Interviewer: The starting design is a nanobody against an IS200/IS605 family transposase from Anaplasmataceae.

The nanobody is: QVQLQESGGGLVQPGGSLRLSCAASGTILSPILNGWYRQAPGKERELVASIFLNGNTEYAESVEGRFTISRDNVKNTLYLQMNSLKPEDTAMYYCRDFMRDSWGQGTQVTVSS

Its target is: MDYKHSSHSTFDLKYHVVFCTKYRYRILTGEIAVRTREIIRETCVTNYVDIVSGNITPDHLHMLISMPPSIALSKLIQYIKGKSSRKLFQEFEQLKKRYWGQHLWARGYFAVTVGNVNSTDVQKYIEEQGVHHKHNNFNISEF

How does it sit?

Designer: Numbering each chain sequentially, the binder's CDR2 lays F52 against target C20, A106 and G108, and L53 against target F110 and A111. Target R24 takes a hydrogen bond from binder S50 and a salt bridge from binder E58, while framework L47 rests on target Y23 and R24. In CDR3, R96 pairs with target D59 but lies near the like-charged target R26, with binder F98 and M99 packing alongside. CDR1 touches target V122 through L29. All the structures and binding effects here are predicted, not measured.

Interviewer: What comes of S to R at position 50, F to W at 52 and N to D at 54?

Designer: That variant ranks far lower than the start and has no reliable pose. Larger side chains may disrupt S50's hydrogen bond and F52's packing, whereas N54 only grazes target G108 and Y109. The three effects can't be separated.

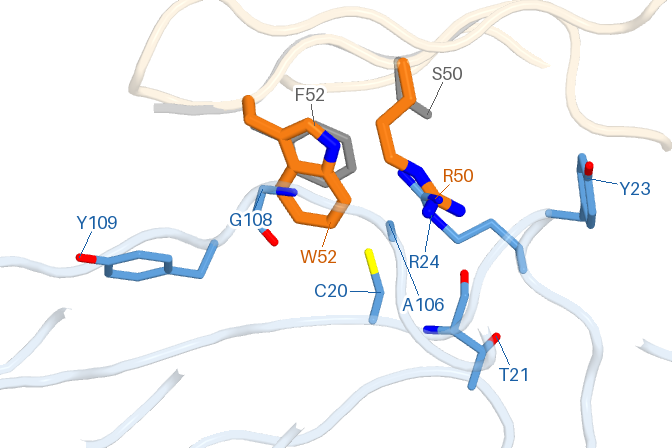
S to R at position 50 and F to W at 52, overlaid on the earlier pose, with old side chains gray, new ones orange and target residues including C20 and R24 blue. Throughout, dashed lines are the polar contacts of just the one model drawn; the description keeps to bonds found in a majority of the models.

Interviewer: And P to K at position 31?

Designer: It ranks lower than the parent sequence, meaning the best design so far. This CDR1 proline has no steady target contact and the lysine variant can't be placed confidently, so contacts don't explain the drop.

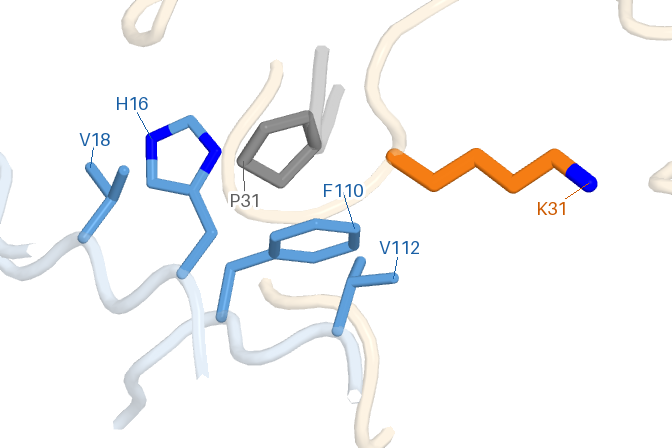
P to K at position 31, overlaid on the earlier pose near target H16, V18 and F110.

Interviewer: What about F to Y at position 52?

Designer: The ranking is lower, and the pose uncertain. Tyrosine adds only a hydroxyl, which suggests that the patch around target C20, A106 and G108 accommodates a polar tip poorly.

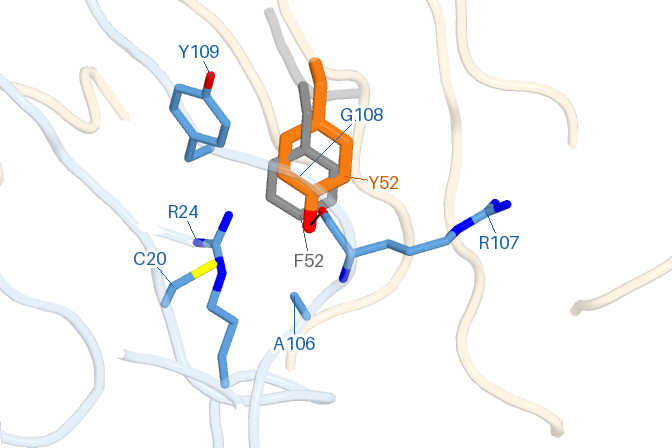
F to Y at position 52, beside target C20, A106 and G108.

Interviewer: Suppose L to I at position 29 comes with F to G at 52?

Designer: That ranks far lower, with no dependable pose. Glycine removes the packing ring altogether, a plausible cost, though isoleucine's different branching could also disturb the contact with target V122.

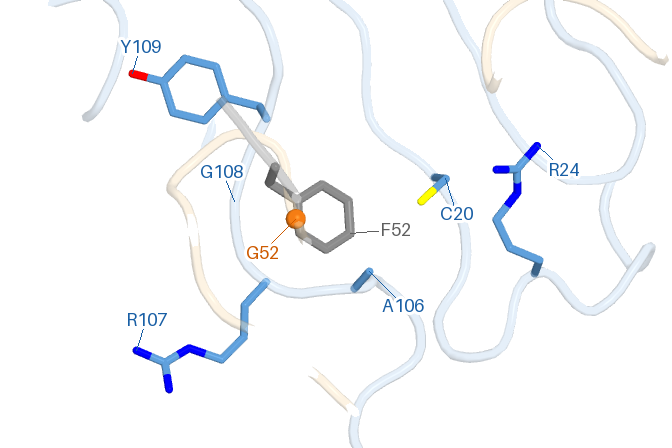
F to G at position 52, with target C20, A106 and G108.

Interviewer: How about L to G at position 53 and M to F at 99?

Designer: The pair ranks lower. Glycine gives up the side chain lying on target F110 and A111, while a rigid ring replaces the flexible methionine against target H16, H62 and Y125. Either could hurt, and the new arrangement is unresolved.

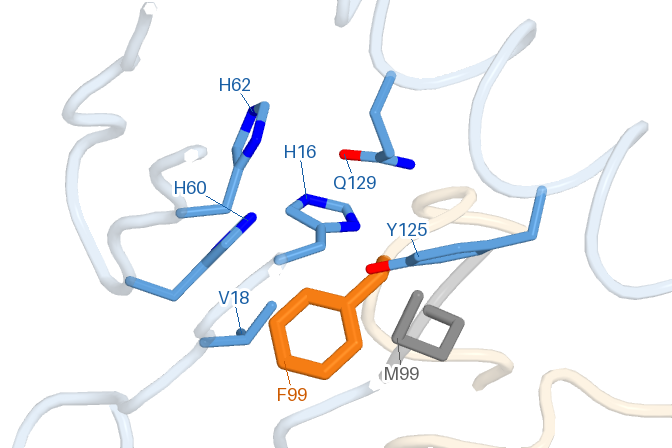
M to F at position 99, among target H16, H62 and Y125.

Interviewer: And E to W at position 58 with F to Y at 98?

Designer: Far lower than the parent sequence. Tryptophan cannot keep the salt bridge to target R24. Binder F98 packs against that arginine too, besides making a backbone hydrogen bond with target H60. Both replacements may unsettle this area, but no trustworthy pose shows how.

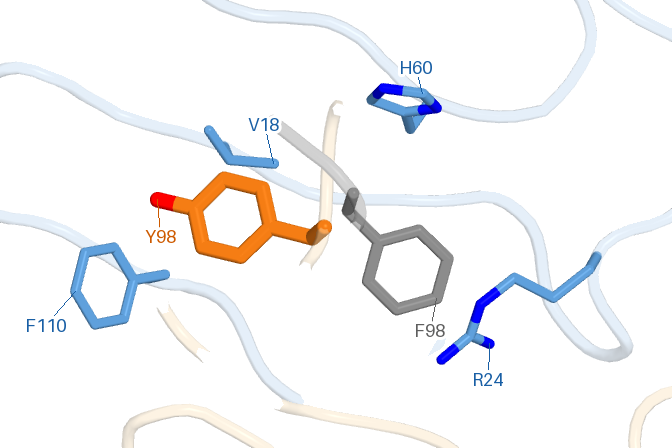
F to Y at position 98, overlaid on the earlier pose near target R24 and H60.

Interviewer: What of S to A at position 30, R to S at 96 and F to L at 98?

Designer: This variant ranks lower and lacks a clear pose. Binder S30 only brushes target Y125, so losing the salt bridge to target D59 or the ring against target R24 seems a likelier cause.

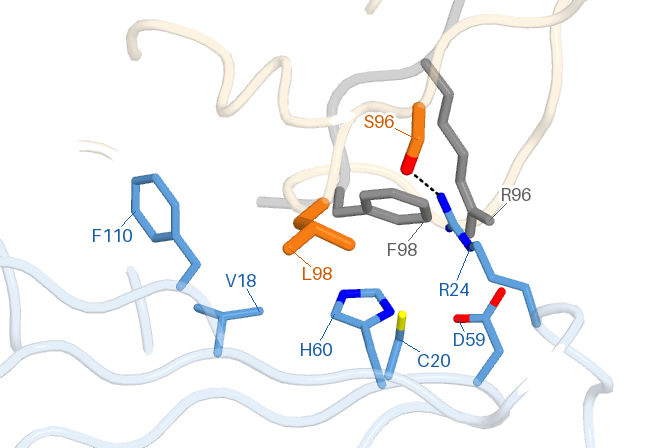
R to S at position 96 and F to L at 98, near target R24, D59 and H60.

Interviewer: How does P to L at position 31 fare?

Designer: It ranks higher and becomes the parent sequence. Leucine makes no steady contact either, but binder Y37 gains a hydrogen bond to target R24, and binder F98 a backbone hydrogen bond with target H62. Binder R96 is no longer close to target R26, while binder M99 leaves H62. Removing proline's backbone constraint may let the loops settle differently, though lysine's result suggests the incoming side chain matters too.

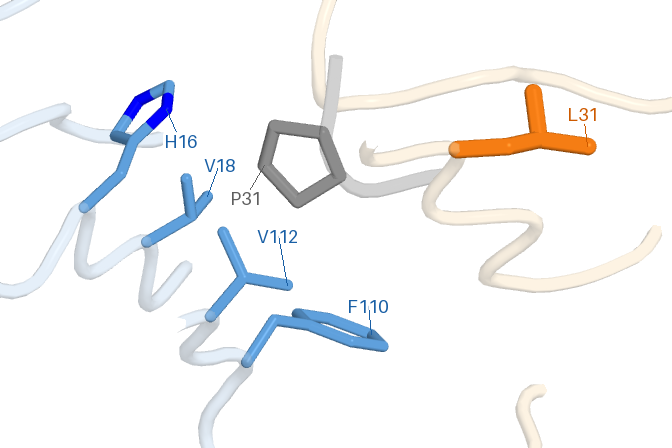
P to L at position 31, near target H16, V18 and F110.

Interviewer: What about F to I at position 52 with F to W at 98?

Designer: Together they rank far lower, without a reliable pose. In this parent sequence, F52 also reaches target Y109 and F110, and F98 nestles against target V18, C20, H60 and F110. Isoleucine may underfill one site and tryptophan crowd the other.

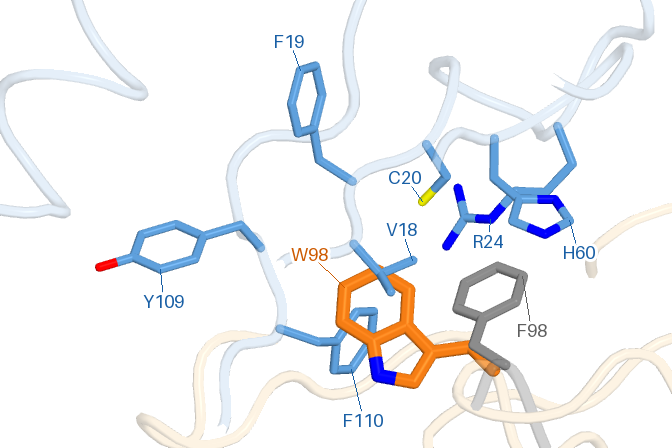
F to W at position 98, overlaid on the earlier pose among target V18, C20, H60 and F110.

Interviewer: And L to G at position 53 with R to S at 96?

Designer: That variant ranks far lower too. It removes the side chains that cover target F110 and A111 and pair with target D59. Both losses could matter, and its placement is uncertain.

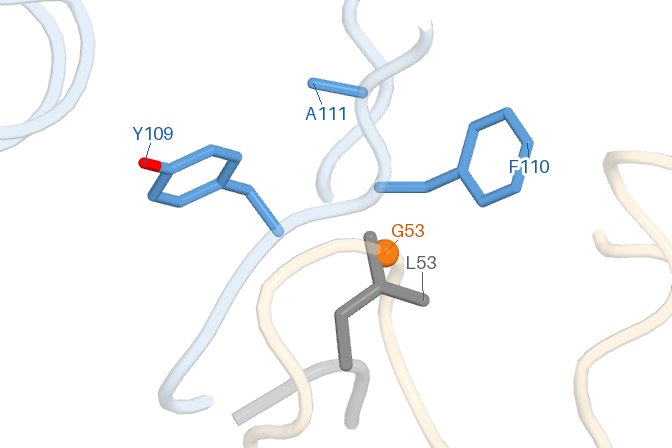
L to G at position 53, beside target Y109, F110 and A111.

Interviewer: What happens with F to I at position 52 and N to E at 56?

Designer: It ranks lower, and the pose shifts. I52 keeps target Y109 and F110 but loses C20, A106 and G108, while E56 packs against target R107, which asparagine only grazes. Binder I32 and L33 gain packing, but binder Y37 loses target R24 and binder N34 loses target F110. Apparently the gains don't cover the losses.

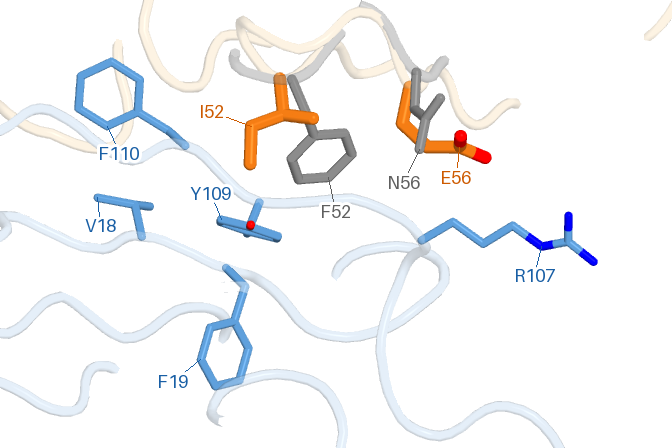
F to I at position 52 and N to E at 56, near target R107, Y109 and F110, with the old binder overlaid on the new pose.

Interviewer: How about E to D at position 58?

Designer: Small as it is, this replacement ranks far lower. In the current parent sequence, E58 lies against target K22. Aspartate keeps the charge but is one carbon shorter, so reach may matter in this setting, though there is no firm pose to confirm it.

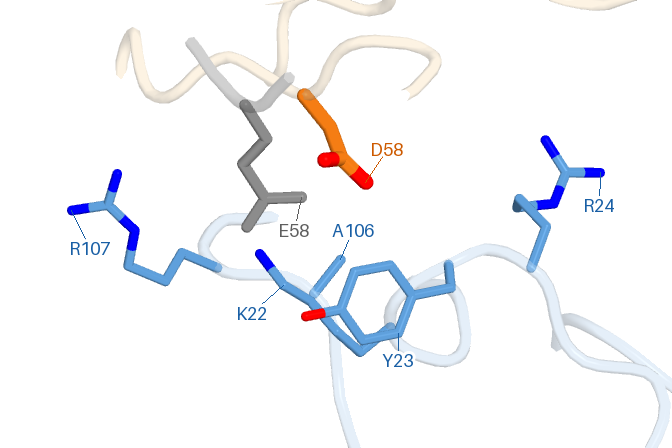
E to D at position 58, near target K22, Y23 and R24.

Interviewer: And S to N at position 30 with N to L at 56?

Designer: The variant ranks higher, and both replacements carry forward. Position 30 loses a faint touch on target V112, L56 packs against target R107, and binder I32 gains target V18. Leucine may suit the hydrocarbon stretch of that arginine, but neither replacement is tested alone.

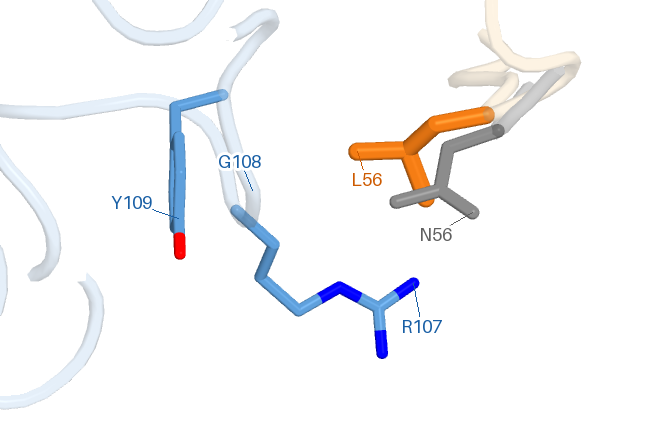
N to L at position 56, near target R107, G108 and Y109, with the old binder overlaid on the new pose.

Interviewer: What does R to Q at position 100 do?

Designer: It ranks lower. Neither side chain at this CDR3 position holds a steady target contact. Binder F52 loses its packing against target Y109, hinting at an indirect effect that the contacts don't otherwise explain.

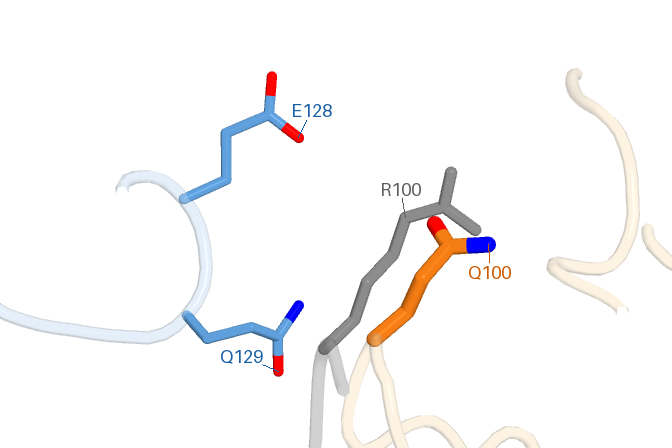
R to Q at position 100, with target E128 and Q129.

Interviewer: Suppose L to G at position 29 accompanies F to Y at 52?

Designer: That ranks far lower. Position 29 has no steady contact before or after. Y52 keeps target F110, packs against target R107 and hydrogen-bonds to its backbone, but gives up target C20, G108 and Y109. The new bond may not repay the lost packing, and glycine could also loosen CDR1.

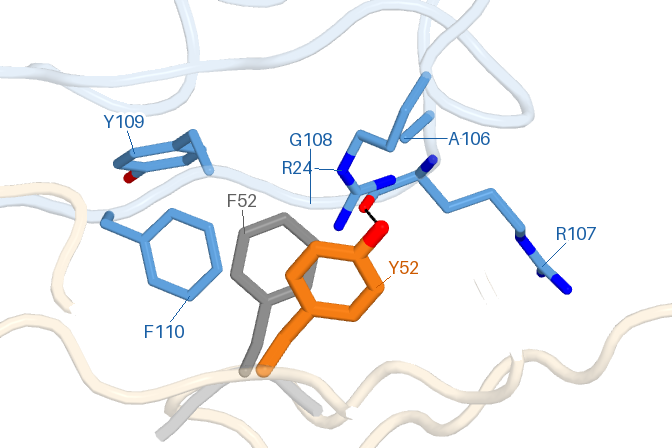
F to Y at position 52, near target R107 and F110, with the old binder overlaid on the new pose.

Interviewer: What about N to T at position 34, E to D at 58 and F to V at 98?

Designer: This variant ranks higher, and all three are kept. The pose shifts. Where E58 pairs with target K22 and touches A106, D58 forms salt bridges with target K22 and R24. V98 keeps target H60 but leaves R24, and position 34 has no steady contact either way. Binder M99 gains target H60, and binder D101 pairs with target R26. Since aspartate alone ranks far lower in an earlier parent sequence, its value probably depends on the surrounding replacements.

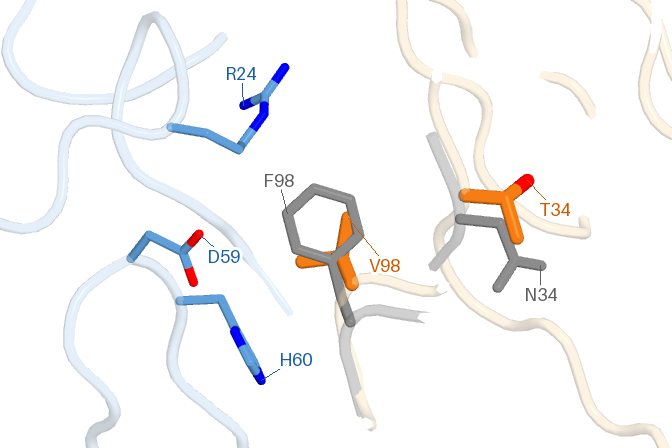
F to V at position 98 and N to T at 34, with target R24, D59 and H60.

Interviewer: Which design is best overall?

Designer: That last variant, which ranks far higher than the start, with moderate confidence in its predicted interface. It carries N30, L31, T34, L56, D58 and V98.

Its sequence is: QVQLQESGGGLVQPGGSLRLSCAASGTILNLILTGWYRQAPGKERELVASIFLNGLTDYAESVEGRFTISRDNVKNTLYLQMNSLKPEDTAMYYCRDVMRDSWGQGTQVTVSS

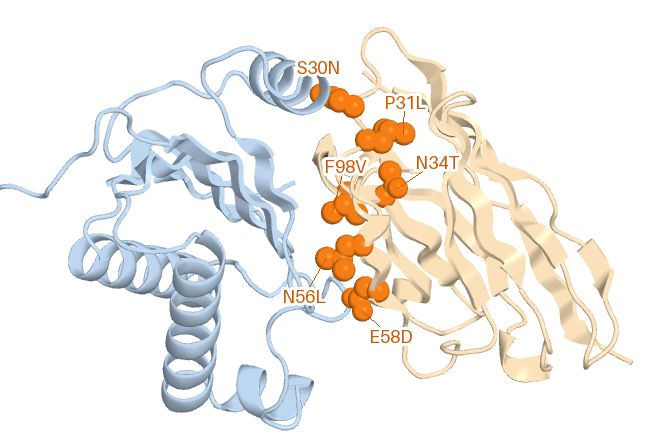
The whole final complex, with the target pale blue, the binder pale orange and side chains that differ from the start as orange spheres.

Interviewer: So what does this target want from a binder?

Designer: The predictions favor a nonpolar core with charged partners around it. Binder F52 covers target V18, Y109 and F110 in the final pose, supported by I32, L33, L53 and L56, while binder V98 and M99 meet target H60. The target's basic residues suit acids: binder D58 for K22 and R24, and binder D101 for R26. Target R24 also takes a hydrogen bond from binder S50 and packing from binder Y37 and L47, and target D59 pairs with binder R96.

They disfavor replacing binder F52, since every variant doing so ranks lower, although only tyrosine is tested alone. Glycine at 53, serine at 96 and larger rings at 98 appear only in lower-ranking combinations. Positions without steady contacts count as well, with leucine preferred to proline or lysine at 31, and arginine to glutamine at 100. The shorter acid at 58 is favored only in company, here with T34 and V98.